# Minibinder interface review: Agaricomycotina glycopeptide

Target, a glycopeptide from Agaricomycotina: MKGFFASLATVAAAALTVAAETHTISFNNKCGHGTPTLVQGGNILSKGGDYTANCPFASAIAYLQTGSCGLNGEGCSMVELSLINSQTSTADVTLIPPHTFSVTTGFQFYGVCPGVGADCTSANCCPDNAFCTPTDYTAQRYCNEDNVNLSITFCD

Starting binder: MIDEEAKEILEAIKNGDVEKFAELLEEAKKKGPFSAVRAFQRAVKHVEDEEELKKMIELIDKVEDKFPEQVMQMRIYLESL

Backbone model:
Amino acid sequence: MKGFFASLATVAAAALTVAAETHTISFNNKCGHGTPTLVQGGNILSKGGDYTANCPFASAIAYLQTGSCGLNGEGCSMVELSLINSQTSTADVTLIPPHTFSVTTGFQFYGVCPGVGADCTSANCCPDNAFCTPTDYTAQRYCNEDNVNLSITFCD
Amino acid sequence: MIDEEAKEILEAIKNGDVEKFAELLEEAKKKGPFSAVRAFQRAVKHVEDEEELKKMIELIDKVEDKFPEQVMQMRIYLESL
Repeated sequence: MKGFFASLATVAAAALTVAAETHTISFNNKCGHGTPTLVQGGNILSKGGDYTANCPFASAIAYLQTGSCGLNGEGCSMVELSLINSQTSTADVTLIPPHTFSVTTGFQFYGVCPGVGADCTSANCCPDNAFCTPTDYTAQRYCNEDNVNLSITFCD
Repeated sequence: MIDEEAKEILEAIKNGDVEKFAELLEEAKKKGPFSAVRAFQRAVKHVEDEEELKKMIELIDKVEDKFPEQVMQMRIYLESL
């Protein structure tokens, strides 16, 4: 007598949880002066406090205001960032005119992609640590993980 | 306050001027790969009504072949508003 083993594999219903998209931009100003400034679409979103977007955060900028920067980072070292789930998040430092080296300016992803970052410590940091020309893509850092955060550091 | 670069982009949007819009984006790109997107974002701040919004969407669609990466970022920004 052959025993019949019916193994019913229960397909566990995958609970589809969509994590809310969130990105935090944090500042560490080691210069002892100046005001960290985060801008998107011509709006100042932070003057040094953490800023959290609960949505895709496309094409924002940050710089250290010492009295010499325009609103759009003119005359200063500037971080460019786009933090977007299900896409490639990016960040870089740019010195392309009308920007110019002002203070040591760096960034690092955190939460996910830890340790991916750059630090532009002089006007001679291109192409590896900032854009000096529009084609210096080696300056750009990438994160393909969701909910990435960015730490921006001045004078480190 | 609206800067001159964003003001010119806003006028191109209001006029439905595809050629001027593309010219302004190309000029802005000389400042880096995402400078055109940021100039667009600053202009979008001053788009006032649904007709202007529709013209804006049509303009970015018409330049997508020439500015594919920039148009992707512009759409993501608009959807986040």

Every structure and binding outcome here was computed, not measured.

## Helix 3 and the target's glycine loop

The predicted outcome for binder mutations S35G and R42H, compared with the starting design, was a loss. R42, on helix 3, had lain against target G41, G42 and N72; histidine kept only N72, adding a hydrogen bond there. Binder S35 had only grazed the target, but glycine may have loosened the helix. Nearby, binder P33 and F34 shifted contacts, and R38 lost packing on target S59 and E80.

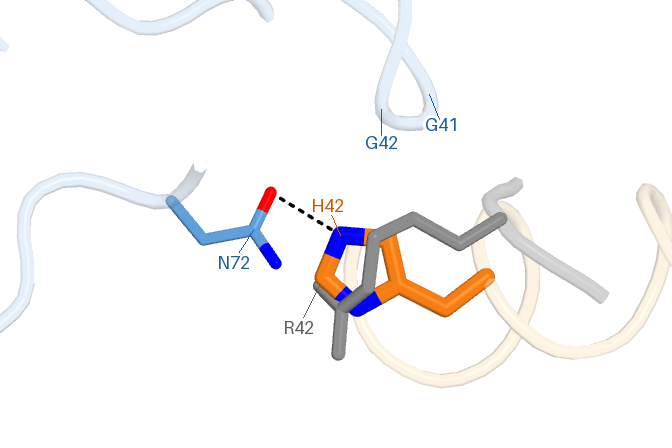
R42H beside target G41, G42 and N72, with the old side chain gray, the new one orange and target residues blue. The close-ups each come from a single predicted structure, whose polar contacts are dashed; only those that persist from model to model count as bonds in the text.

Introducing R42H with I76M brought a steep decline in predicted binding. No reliable pose emerged. Besides the arginine, this variant replaced a helix 5 isoleucine that had rested on target P56 and I84, where flexible methionine may have fitted less snugly.

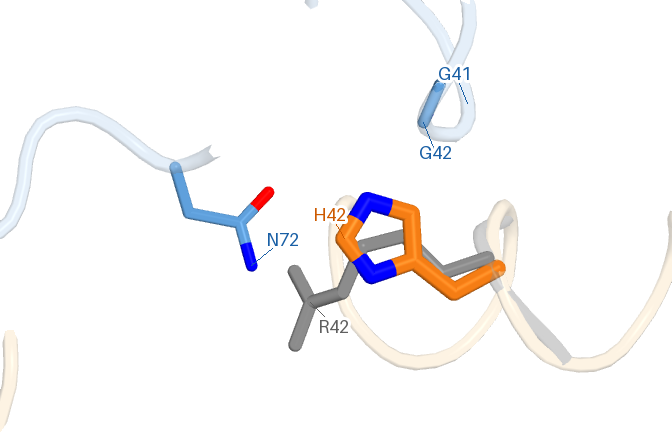
R42H with target G41, G42 and N72.

With Q41R and K45H, the binder likely ranked far below the working design, still the starting sequence. Binder Q41 had hydrogen-bonded to the backbone of target A58, and K45 to target N43 and the G42 backbone. The variant could not be placed confidently, perhaps because such bonds depend on side-chain reach.

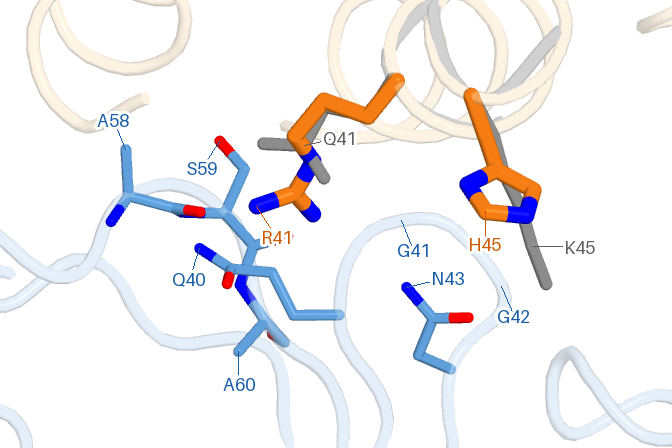
Q41R and K45H laid onto the earlier pose, near target Q40–N43 and A58–A60.

## Helix 5 and the flanking contacts

For K31E with Y77E, the computed result was a large loss. Binder position 31, on helix 2, touched target P98 with either charge. On helix 5, Y77 had packed against target Q40, whereas glutamate only brushed target A58 and S59. Losing the ring seemed the likelier cause, although both mutations also made the binder more negative.

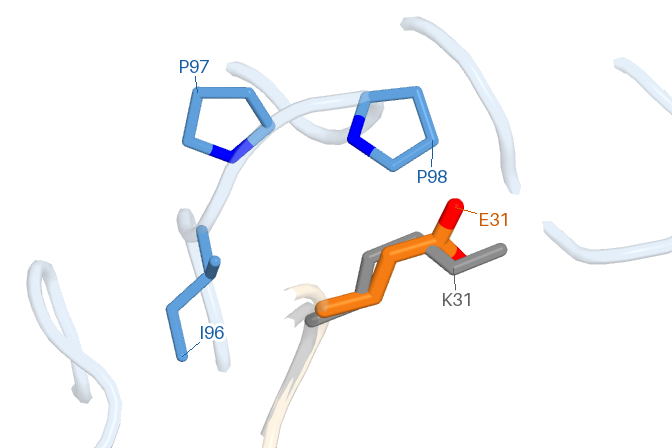
K31E beside target I96, P97 and P98.

Introducing E69N and S80T improved predicted binding. Binder position 69 made no lasting contact either way. Further along helix 5, S80 had scarcely reached target C55 and P56, while threonine settled against C55. Its extra methyl group plausibly helped, though removing the charge at 69 may also have mattered. Both mutations entered the working design.

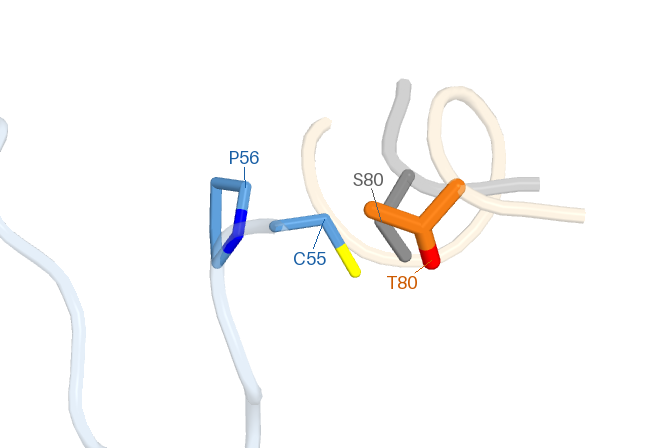
S80T beside target C55 and P56.

## Helix 3 against the target's strands

With V37Y and N69Y, the binder likely ranked far below the working design. No dependable pose was found. Binder V37 had sat against target S59, where a tyrosine ring may have been too bulky; N69 had offered no steady contact to lose.

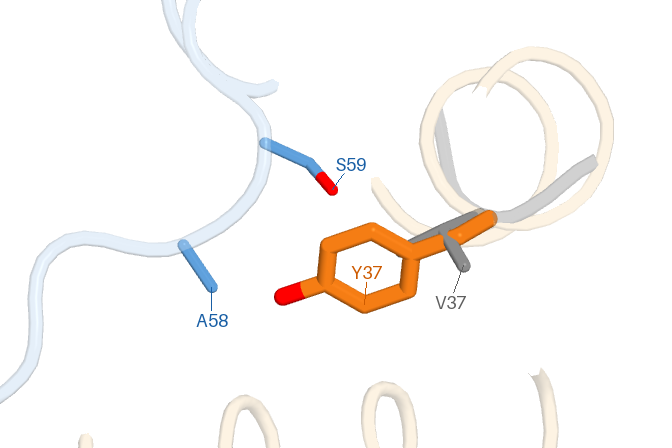
V37Y near target A58 and S59.

The modelled outcome for V37I and Q41L was a large loss. Both new side chains packed on target S59, while binder R38 lost that contact. Leucine could not reproduce the hydrogen bonds Q41 had made in this design to the backbone of target G41 and A58, suggesting that nonpolar packing was a poor substitute.

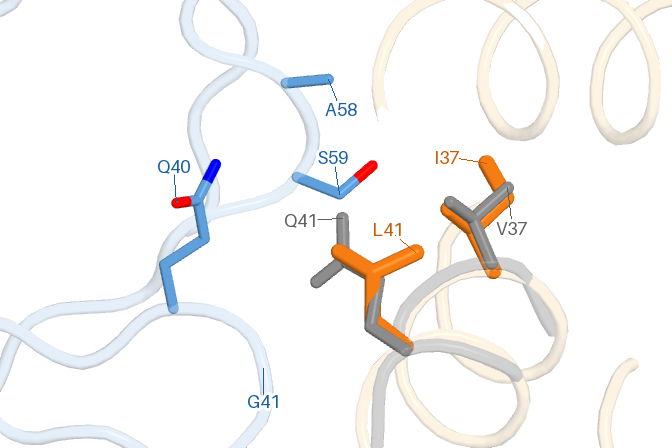
Q41L and V37I with target Q40, G41, A58 and S59.

Introducing R38Q and D49N improved predicted binding. Binder R38 had packed on target S59, I61 and E80, forming a salt bridge with E80. Glutamine kept the I61 contact and hydrogen-bonded to E80, so the salt bridge was evidently dispensable. Binder loop position 49 stayed clear of the target, and the contacts did not explain the gain. Both mutations were kept.

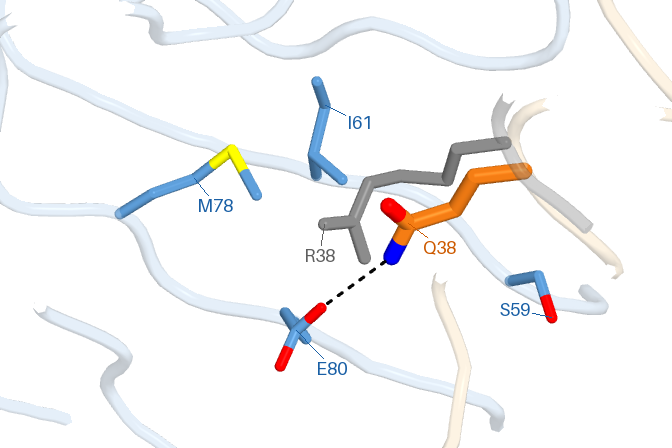
R38Q among target S59, I61, M78 and E80.

With F34N and Q73M, the binder likely ranked above the working design. On helix 3, F34 had leaned on target Q140; asparagine instead hydrogen-bonded to target E80 and D92, acids well suited to an amide donor. On helix 5, methionine gave up Q73's hydrogen bonds to target S59 and S82 for nonpolar packing on A58 and I84. Binder D3 also gained a hydrogen bond to target N72. Either mutation could have helped, and both were carried forward.

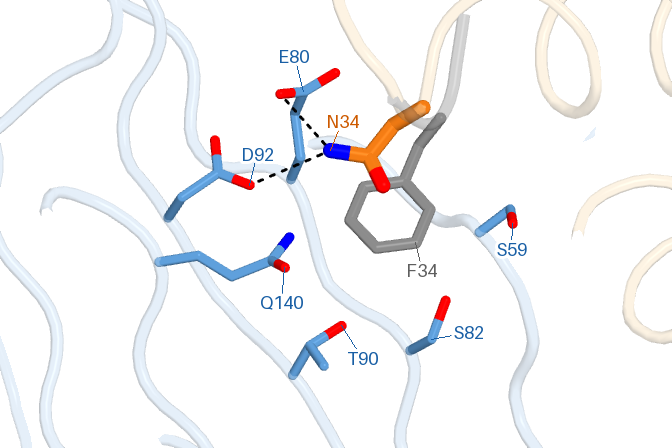
F34N with target S59, E80, S82, D92 and Q140.

## Helix 5 beside target I84

Against this new working design, the predicted outcome for G16D and M73H was a wash. Binder loop position 16 remained out of contact. Histidine only skimmed target A58, S59, S82 and I84, and binder D3 lost its hydrogen bond, suggesting that neither this bond nor methionine's packing was essential. The variant was not adopted.

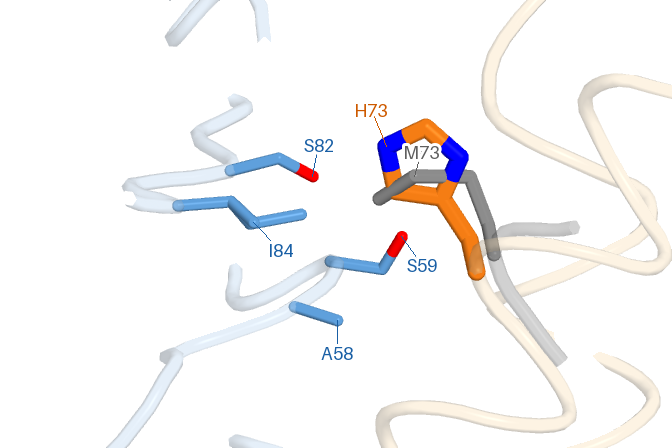
M73H near target A58, S59, S82 and I84.

## Around target G41 and N72

Introducing R42K and M72Y lowered predicted binding. Lysine kept the charge and the contact with target N72 but no longer covered target G41. On helix 5, tyrosine retained M72's packing on target Q87 and added a hydrogen bond. Binder D3 came close to the like-charged target E74. Positive charge alone may not have replaced arginine's long, flat-ended side chain.

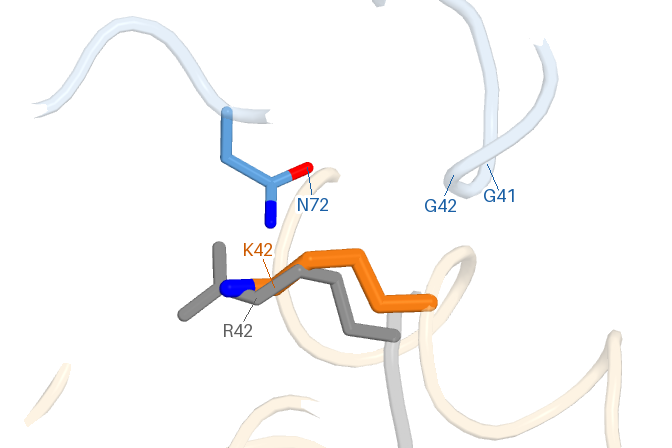
R42K beside target G41, G42 and N72.

With K30E and R42Y, the binder likely ranked far below the working design. Binder position 30, on helix 2, only grazed target I96 and P134 in either form. Tyrosine lay on target G42 and N72 rather than G41 and N72. Binder K45 lost its hold on target N43, and D3 its bond to target N72, so the ring may have unsettled its neighbors.

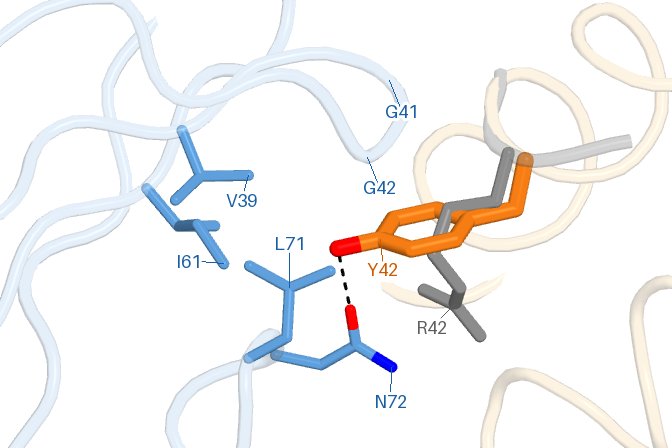
R42Y with target G41, G42, I61, L71 and N72.

The computed outcome for Q41V and R42I was a large loss. Both branched side chains packed on target G41, but the hydrogen bond to target A58 and the contact with target N72 disappeared. Binder V37 and Q38 also lost packing on target S59 and I61, respectively, suggesting that helix 3 sat less well.

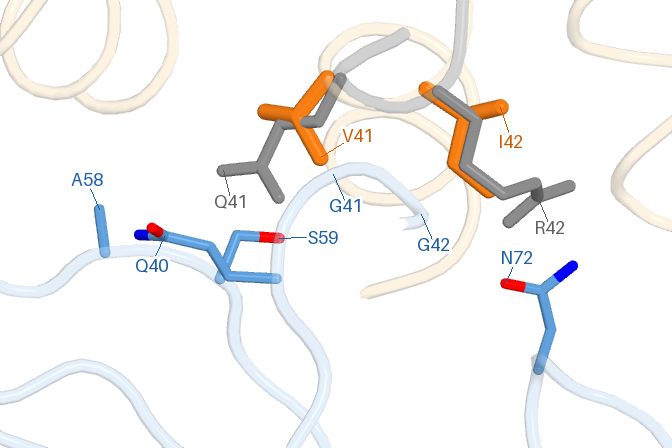
Q41V and R42I with target Q40–G42, A58, S59 and N72.

## The acidic patch and its neighbors

Introducing N34D and M73R caused a steep decline in predicted binding. The model gave no trustworthy pose. Aspartate would have faced target E80 and D92 with a like charge and no side-chain donor, while arginine would have brought a charge beside nonpolar target A58 and I84. Either could have been responsible.

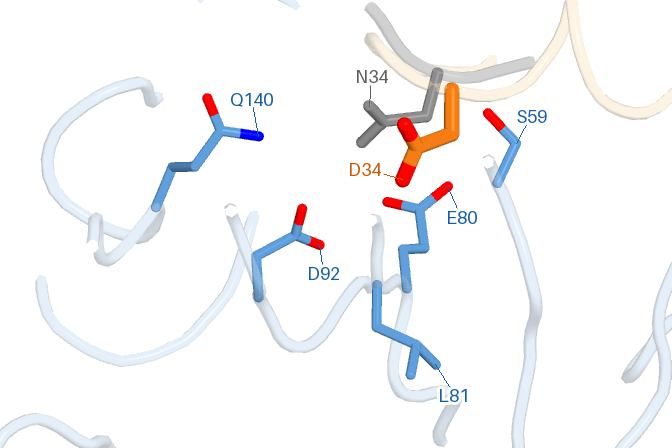
N34D laid onto the earlier pose, near target S59, E80, L81, D92 and Q140.

With N34F and Q41M, the binder likely ranked below the working design. Phenylalanine packed on target E80 and Q140 but gave up the hydrogen bonds to E80 and D92. Methionine spread over target Q40, G41 and S59 without bonding to the A58 backbone, and binder V37 lost target S59. Packing apparently failed to repay the missing polar contacts.

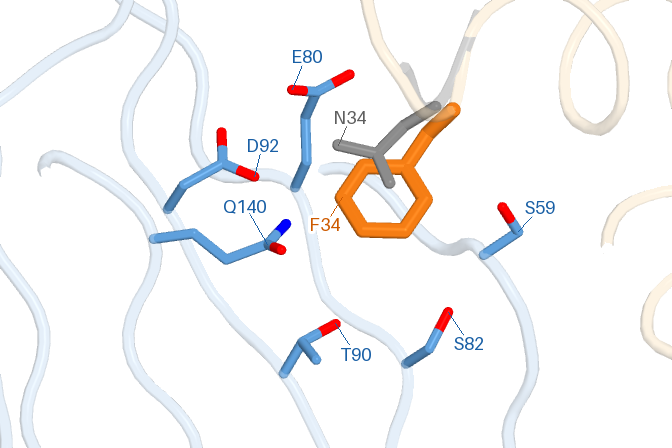
N34F among target S59, E80, S82, D92 and Q140.

The predicted outcome for R42L and Y77F was a loss. Phenylalanine preserved Y77's packing on target Q40, whereas leucine made only glancing contact with target G41, G42 and N72. Binder K45 let go of target N43, Q38 lost target I61, and D3 approached the acidic target E74. These shifts pointed more toward position 42 than toward the missing hydroxyl.

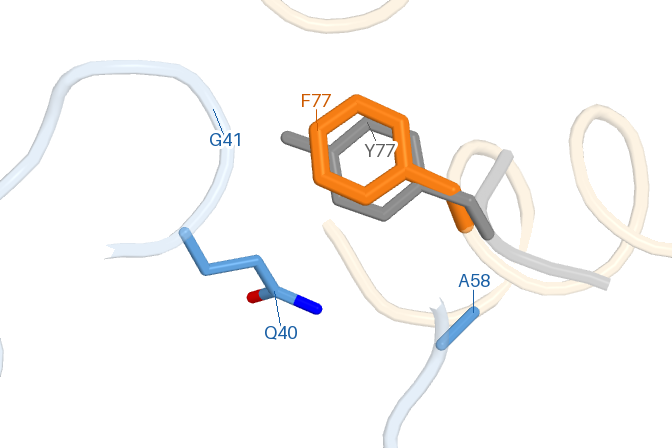
Y77F beside target Q40, G41 and A58.

Introducing N34F with M73N reduced predicted binding. Phenylalanine again traded hydrogen bonds to target E80 and D92 for packing, and asparagine at binder position 73 only brushed the patch around target A58 and I84. Since histidine had been tolerated there with similarly light contact, position 34 seemed the likelier cause.

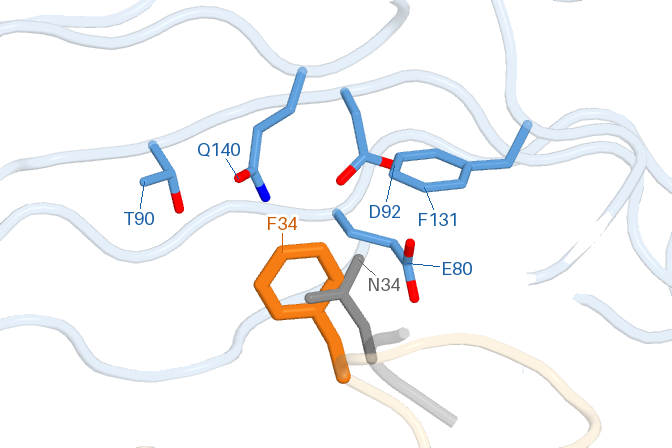
N34F with target E80, T90, D92, F131 and Q140.

## What the predictions favor

The best design carried F34N, R38Q, D49N, E69N, Q73M and S80T. Its predicted binding ranked far above the start, with a confidently modelled interface.

Final binder: MIDEEAKEILEAIKNGDVEKFAELLEEAKKKGPNSAVQAFQRAVKHVENEEELKKMIELIDKVEDKFPNQVMMMRIYLETL

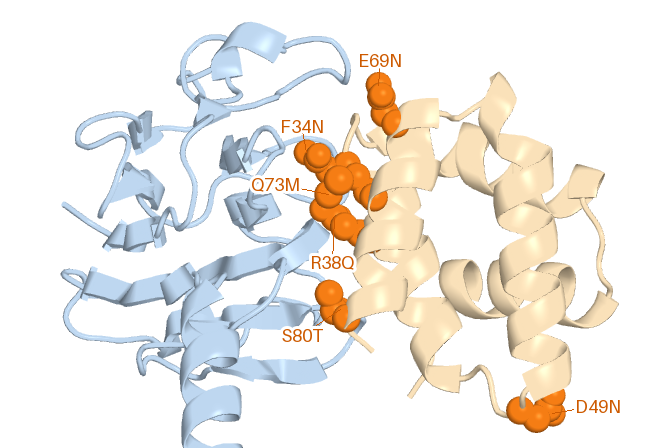
The final complex, with the target pale blue, the binder pale orange and side chains that differ from the start as orange spheres.

Mutations always came in pairs, so preferences at single positions remained inferences. On binder helix 3, the predictions favored neutral amides: N34 for target E80 and D92, Q38 for target E80, and Q41 for the target A58 backbone. They also favored compact V37 against target S59, R42 spanning target G41 and N72, and K45 bonding to target G42 and N43. Every variant that replaced Q41 or R42 ranked lower.

On binder helix 5, they favored packing: I76 on target P56 and I84, an aromatic ring at 77 on target Q40, and T80 on target C55 and P56. Methionine suited binder position 73, though histidine was tolerated.

The predictions argued against an acid or a ring at binder position 34, extra bulk at 37, arginine at 73, glutamate at 77, and trading helix 3's hydrogen bonds for nonpolar contact.